Q: How does a small protein grip a site where greasy side chains and exposed backbone lie among charged residues? Covering such a surface strips water from polar groups, which then need new partners. The target is a CASTOR ACT domain-containing protein, and the binder is a 72-residue minibinder.

Target: MSVADHQTLRVLEGRYVLERAVSDVGVAADGEVLAAVRGPDGGARMRRRDEAEDAWVALWNGDEAHPPDATGMLAAIVAPLAAGKVPVWVAASFDGDLVLIPVDRADEACELLRRAGHRVVG

Starting binder: SMKISVKVTLLGEEDGFKDYKLSLQDVDNPSKKAVFYVSVNSKRHLKKMIEVAKILFEHDLYDDPYALFFSN

The predicted pose of the binder on its target:
């Protein structure tokens, strides 16, 4: 049984919105930036906005130490969500990974993850 | 178990991160294809992002090419 199939996921405080860098004006809003990606069309950022109605919540798998040679850790979280057609944004980090799910599908997403064998806390 | 072709194109490098374009295509249905952009700081991260991109592609979750992020 792989460690990847039975991870502990913590629901982080806060809500996040996706921002596009669609112009050179840097439509950066106030607030904490959680994650970013660059691209030829300007890329994207996840920013904390606790009052946003089209927001996302973040699941973190980094509270438990993972062996450096562990494989499939992020995939094991994403696969059950994707099979349930839950849109996800993912952010790789040094000490773990973040999976973001729409706030209005969060209860469904957490149930999918628990049925896949994960523990969801928070 | 879809067979997925992945082409990895280096677009640039900044601040220790390399920016890639991932071009995915269903081998048996070539009209199904998608692009994801990623910014990674290691081969391990790149492999991880490719694995996730394939999962999203297989389940038709590829409308947004900027679904794969990095966090400091």
């Amino acid at each position: 049984m792989s460690v990847a199939d039975h991870q502990t996921l913590r629901v982080l405080e806060g809500r996040y919105v996706l921002e596009r860098a669609v112009s050179d004006v840097g439509v950066a809003a106030d607030g904490e930036v959680l994650a970013a990606v660059r691209g030829p069309d300007g890329g994207a950022r996840m920013r904390r906005r606790d009052e946003a109605e089209d927001a996302w919540v973040a699941l973190w798998n980094g509270d438990e130490a993972h062996p450096p040679d562990a494989t499939g850790m992020l995939a094991a979280i994403v696969a059950p969500l994707a099979a349930g057609k839950v849109p996800v944004w993912v952010a790789a980090s040094f000490d773990g990974d973040l999976v973001l799910i729409p706030v209005d599908r969060a209860d469904e997403a957490c149930e999918l993850l628990r049925r896949a064998g994960h523990r969801v806390v928070g | 178990s879809m067979k997925i072709s992945v082409k990895v194109t280096l677009l640039g490098e900044e601040d220790g991160f390399k920016d890639y374009k991932l071009s995915l295509q269903d081998v048996d249905n070539p009209s199904k294809k998608a692009v994801f952009y990623v910014s990674v700081n290691s081969k391990r991260h790149l492999k991880k992002m490719i694995e996730v991109a394939k999962i999203l592609f297989e389940h038709d979750l590829y409308d947004d090419p900027y679904a794969l992020f990095f966090s400091n």

A: The starting model lays the binder's helix against a target helix and hydrogen-bonds its fourth strand to two target strands, with salt bridges around them. Every structure and binding verdict here is a computed prediction, not a measurement. Each trial mutates the working design, meaning the best binder so far, and is compared with it.

Q: What does S39T do in the binder's third strand?

A: Predicted binding is stronger, and S39T enters the working design. Threonine keeps serine's hydrogen bond to the backbone of target R38 and adds a contact with target V37. Its extra methyl group probably explains the gain, even though binder D64 loses touch with target W89.

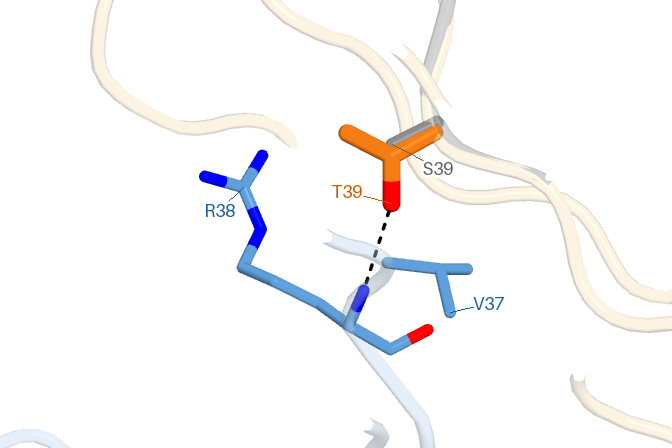
S39T beside target V37 and R38, with the old side chain gray, the new one orange and target residues blue. Only one of the repeated predictions is pictured each time, with dashes for its possible hydrogen bonds; only those that persist from model to model count as bonds in the text.

Q: What about Y66K/F69W, in the fourth strand and the loop before it?

A: The pair is predicted to be strongly deleterious. Binder Y66 lies against target V37, G39, D41, G43 and A44, while binder F69 nestles among target residues including A35, M46 and W89. The variant cannot be placed reliably. Tryptophan may be too bulky, or lysine a poor substitute for a ring.

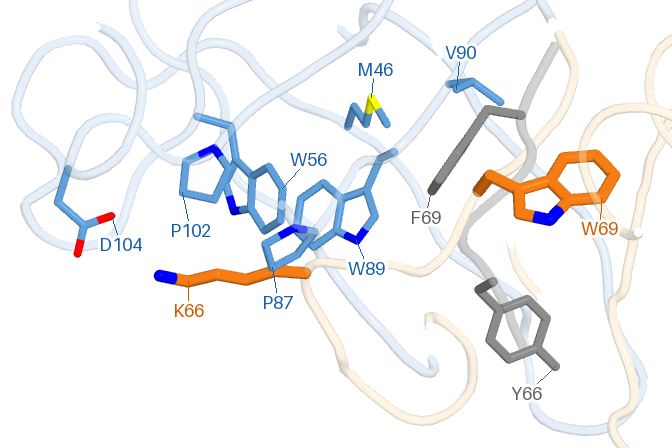
Y66K/F69W overlaid on the earlier pose, near target M46, W89 and V90.

Q: And smaller residues there, Y66G/F69I?

A: Predicted binding is much weaker, and no dependable complex emerges. Glycine removes the ring that covers the target loop and makes the backbone more flexible, while isoleucine puts a branched shape beside target W89. Either could be responsible.

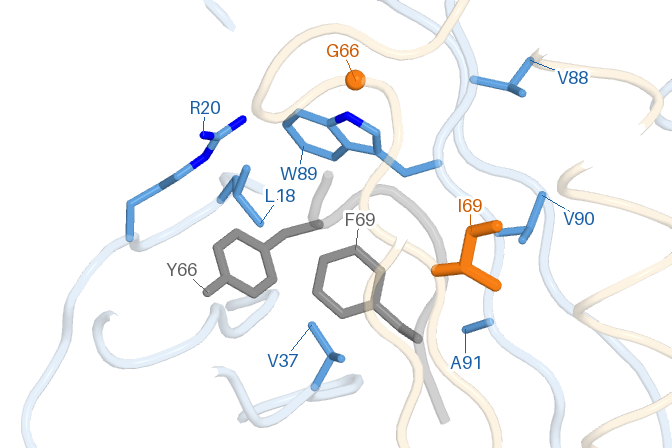
Y66G/F69I overlaid on the earlier pose, near target V37, W89 and A91.

Q: How does F17Y/D64V fare?

A: It is far inferior by the score. Binder F17, in the second strand, bonds through its backbone to target R38, and binder loop residue D64 pairs with target R20. Valine cannot make that salt bridge, but with the variant's placement uncertain, tyrosine's added hydroxyl remains a suspect too.

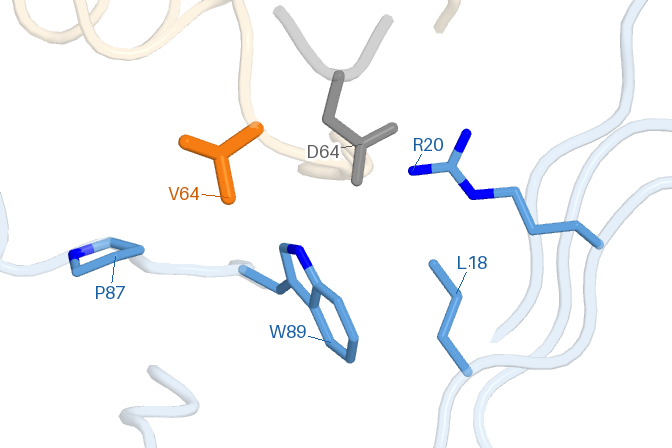
D64V overlaid on the earlier pose, near target R20 and W89.

Q: What follows from E14A/D60I?

A: Much weaker predicted binding, with no settled arrangement. Binder E14, in the first strand, meets target R38 through a backbone hydrogen bond that alanine could in principle keep. Isoleucine cannot replace the salt bridge from binder loop residue D60 to target K85, a plausible but unisolated cause.

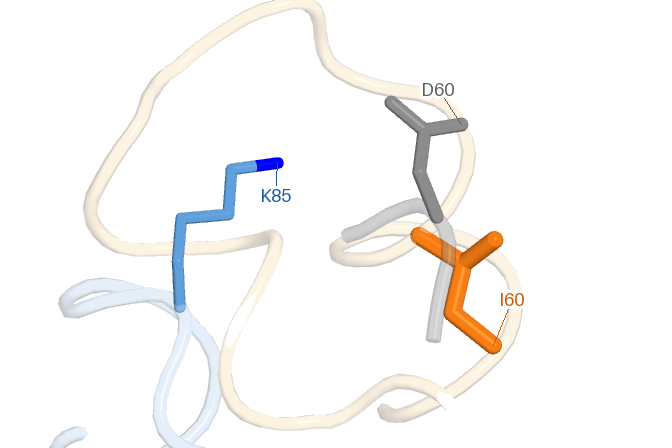
D60I overlaid on the earlier pose, near target K85.

Q: What happens with H59N/A67R?

A: This variant is superior by the score, and both mutations carry forward. In the binder's helix, N59 retains the contact with target A82 and the backbone bond to target K85, but leaves target A83. In the loop, R67 keeps the backbone pairing with target V90, rests against target W89 and hydrogen-bonds to the backbone of target V88. Those additions may explain the gain, though neither mutation is tested alone.

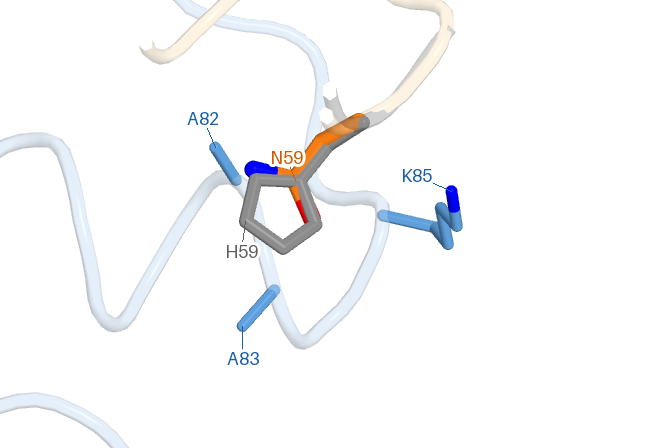
H59N beside target A82, A83 and K85.

Q: How about Y37E, in the third strand?

A: It is predicted to be highly deleterious. Binder Y37 rests on target P40, and with glutamate the model finds no convincing fit. Aromatic rings stack well on proline, which a flexible, charged side chain probably cannot imitate.

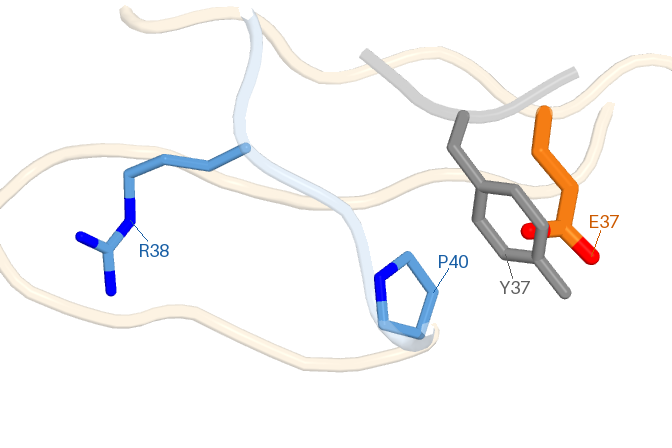
Y37E beside target R38 and P40.

Q: What does R67K/F69L do?

A: Predicted binding is stronger, so the working design now carries S39T/H59N/A67K/F69L relative to the start. Binder K67 stays against target W89 but gives up the bond to target V88. Binder L69 keeps the backbone pairing with target V90 and A92 and much of the packing, while losing target L18, A44 and M46.

Elsewhere, binder Y66 gains target W89, binder S71 gains a backbone bond to target S93, and binder H45 leaves target A92. The smaller leucine may let its neighbours settle, but lysine could share the credit.

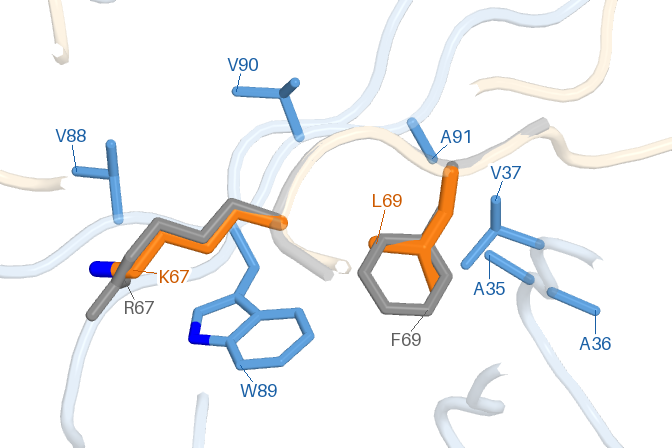
R67K/F69L among target A35, V37, V88 and W89.

Q: And K48R/N59T, both in the helix?

A: The result is far inferior by the score. Binder R48 keeps the salt bridge to target D97 but trades packing against target L74 for a bond to the backbone of target S93. Binder T59 makes the same contacts as asparagine. Binder D60 also loses target K85, and binder Y66 loses target W89, suggesting a wider disturbance.

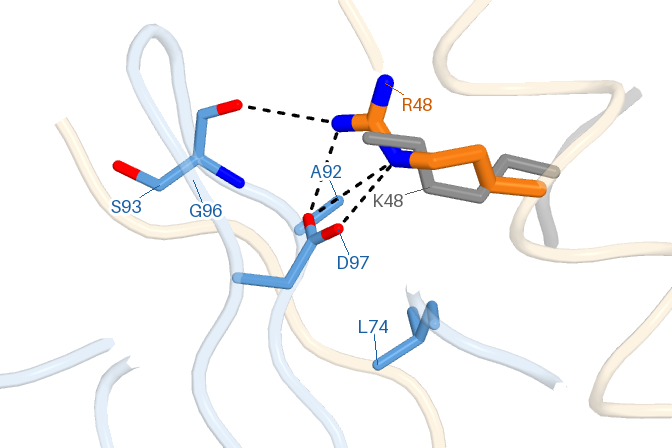
K48R beside target L74, S93 and D97.

Q: What does Y66R do alone?

A: It makes predicted binding much weaker. Tyrosine spans target R20, V37, W89 and the loop around target D41, whereas arginine only grazes target L18 and W89. Binder D60 and D64 lose their salt bridges, although binder E14 gains one with target R38. The ring appears to seat this part of the binder.

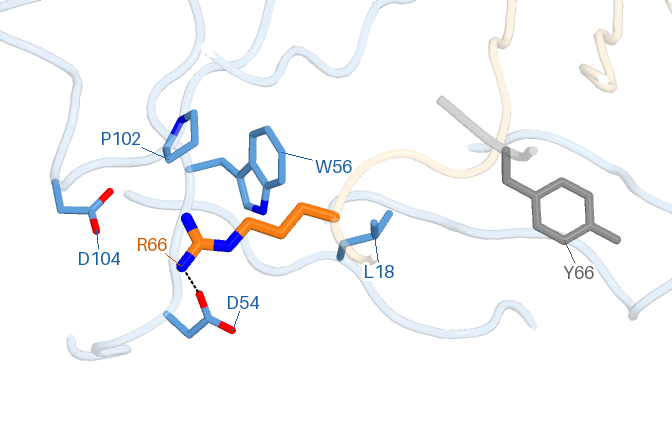
Y66R with the old binder overlaid on the new pose, near target L18, D54 and W56.

Q: How does I55M/L68F turn out?

A: It is predicted to be severely deleterious, leaving the binding mode unresolved. Binder I55 sits on target helix residues A75 and A79, and binder L68, in the fourth strand, only brushes target V37 and V90. Longer or bulkier replacements may not fit, since light contact need not mean spare room.

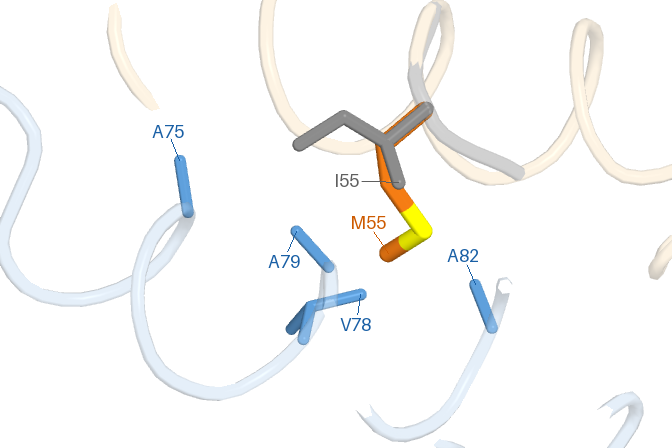
I55M overlaid on the earlier pose, near target A75, V78 and A79.

Q: What about E14D/I55L?

A: Predicted binding is weaker. Binder D14 keeps the backbone bond to target R38, binder L55 adds target V78 to A75 and A79, and binder H45 regains target A92. The contacts do not explain the decline.

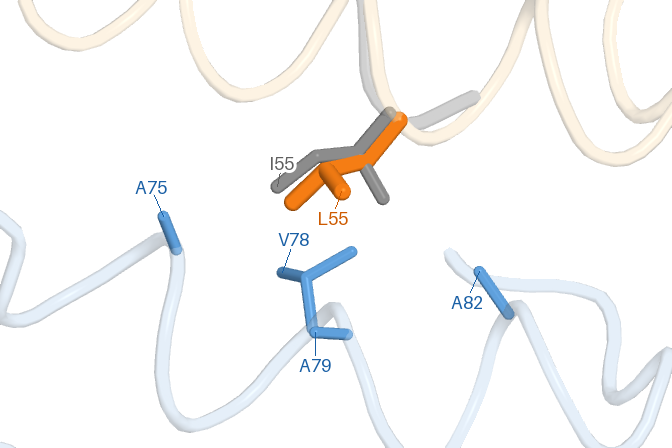
I55L beside target A75, V78 and A79.

Q: And Y66E?

A: It is far inferior by the score, with no trustworthy placement. Glutamate might seem a partner for target R20, but it lacks tyrosine's broad face for target V37 and W89. Since both charges fare badly here, losing the ring is the likely common cause.

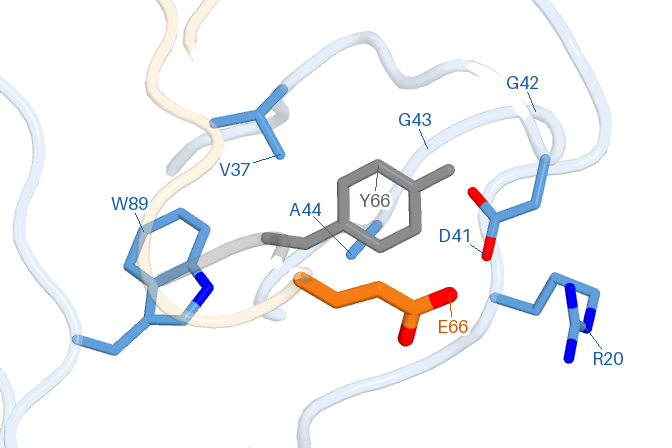
Y66E beside target R20, V37, D41 and W89.

Q: What comes of K48F/E51N in the helix?

A: Predicted binding is much weaker, and the complex is uncertain. Binder K48 offers its hydrocarbon stem to target L74 and its charge to target D97, and phenylalanine could fill only the first role. Changing binder E51, which touches target A75, may also contribute.

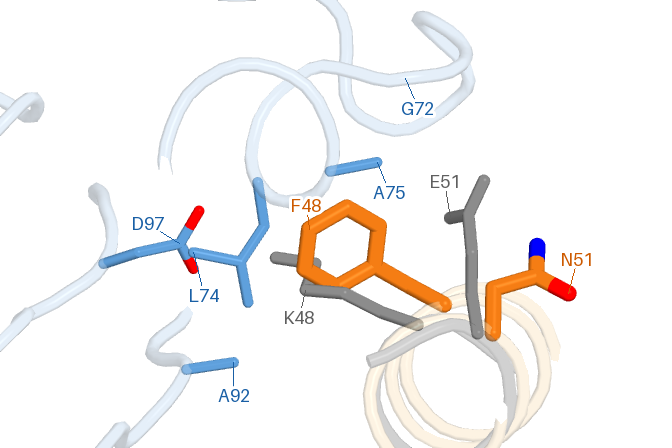
K48F/E51N beside target L74, A75 and D97.

Q: What is the effect of L11P/E51D?

A: It is predicted to be about neutral, and the working design stays unchanged. Binder position 11, in the first strand, has no steady target contact before or after. The shorter D51 lets go of target A75. Binder M49 gains target V90, while binder D64 and S71 lose their bonds to target R20 and S93. These changes may offset one another, or simply matter little.

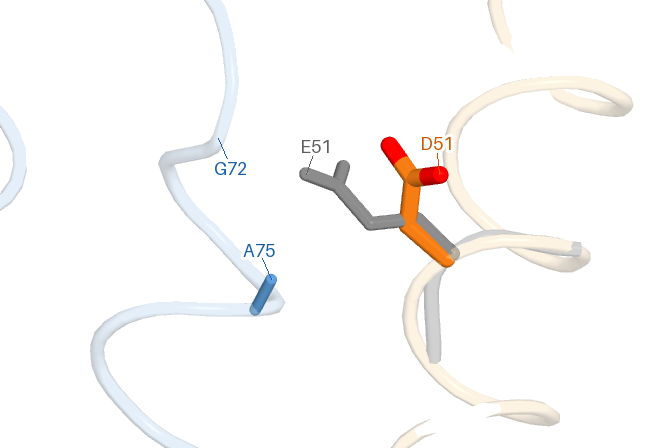
E51D beside target G72 and A75.

Q: How does E14V/L56I compare?

A: It is markedly inferior by the score and cannot be positioned with confidence. Binder E14 supplies a backbone bond to target R38, and binder helix residue L56 only skims target V78 and V88. Such contacts hardly explain so large a loss, though branching next to the backbone might disturb the binder's own fold.

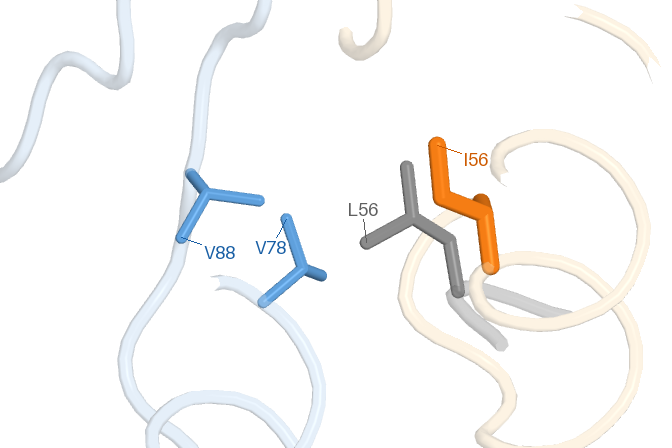
L56I beside target V78 and V88.

Q: What about Y37T/I55Q?

A: Predicted binding is far weaker, without a credible bound structure. Threonine removes the ring lying on target P40, and glutamine brings a polar amide to the position facing target A75 and A79. Both plausibly cost nonpolar packing.

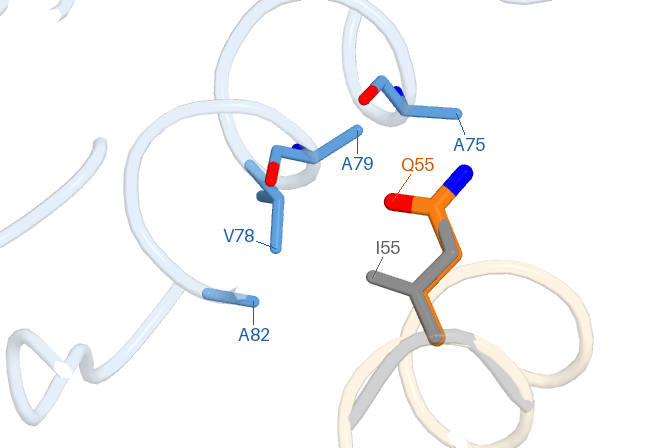
I55Q overlaid on the earlier pose, near target A75, V78 and A79.

Q: And Y66D/N72L?

A: Together they are predicted to be strongly deleterious, and the model settles on no firm geometry. The binder's terminal N72 has only a glancing contact with target S93. Losing tyrosine's packing against target V37 and W89 is the likelier cause, given the single mutations at that position.

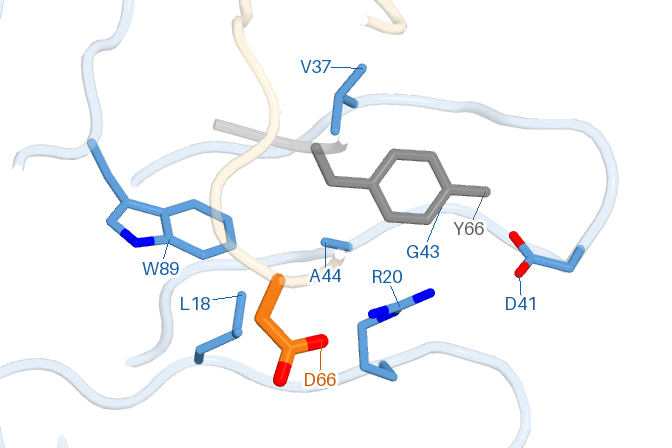
Y66D overlaid on the earlier pose, near target R20, V37 and W89.

Q: What does K67F do?

A: Predicted binding is weaker. Like lysine, phenylalanine lies against target W89 and pairs its backbone with target V90, so the contacts give no clear reason. This loop position may prefer a flexible chain with a water-friendly tip.

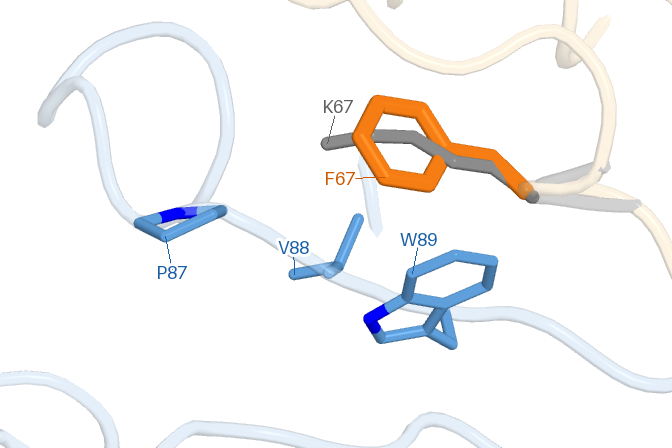
K67F beside target P87, V88 and W89.

Q: Which design is best overall?

A: The one carrying S39T/H59N/A67K/F69L, with much stronger predicted binding than the start and a confidently modelled interface.

Final binder: SMKISVKVTLLGEEDGFKDYKLSLQDVDNPSKKAVFYVTVNSKRHLKKMIEVAKILFENDLYDDPYKLLFSN

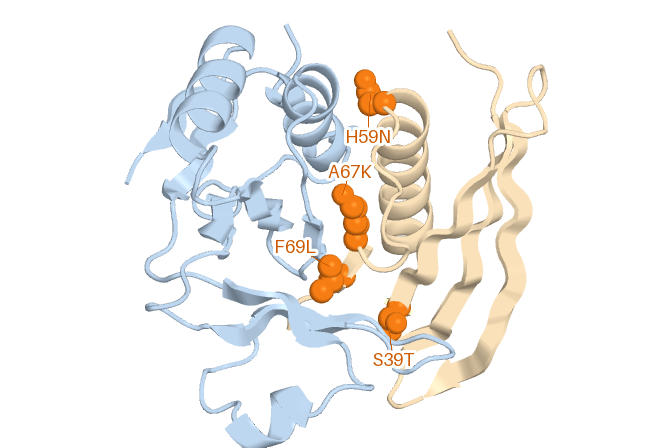
The whole final complex, with the target pale blue, the binder pale orange and side chains that differ from the start as orange spheres.

Q: What does this target want from a binder?

A: The predictions favor backbone pairing from binder positions 67 and 69 through 71 to target A36, V90 and A92, surrounded by fitted nonpolar packing. Single mutations argue for keeping the rings of binder Y37, on target P40, and binder Y66, beside target V37 and W89. They also support threonine at binder position 39. Binder K67 and L69 are favored as a pair, and N59 is supported only alongside a change at 67.

On less direct evidence, the predictions favor keeping binder I55 against the target helix, where the untested binder V52 also sits. They likewise favor complementary charges, with binder K48 facing target D97 and binder D60 facing target K85. Binder D19 and D64 pair with target R38 and R20, though the first is untested and the second bridge disappears in a neutral variant.

They disfavor charged replacements for either tyrosine and phenylalanine at binder position 67. Even conservative swaps deserve caution, since preserving a charge or adding a contact can still leave predicted binding weaker.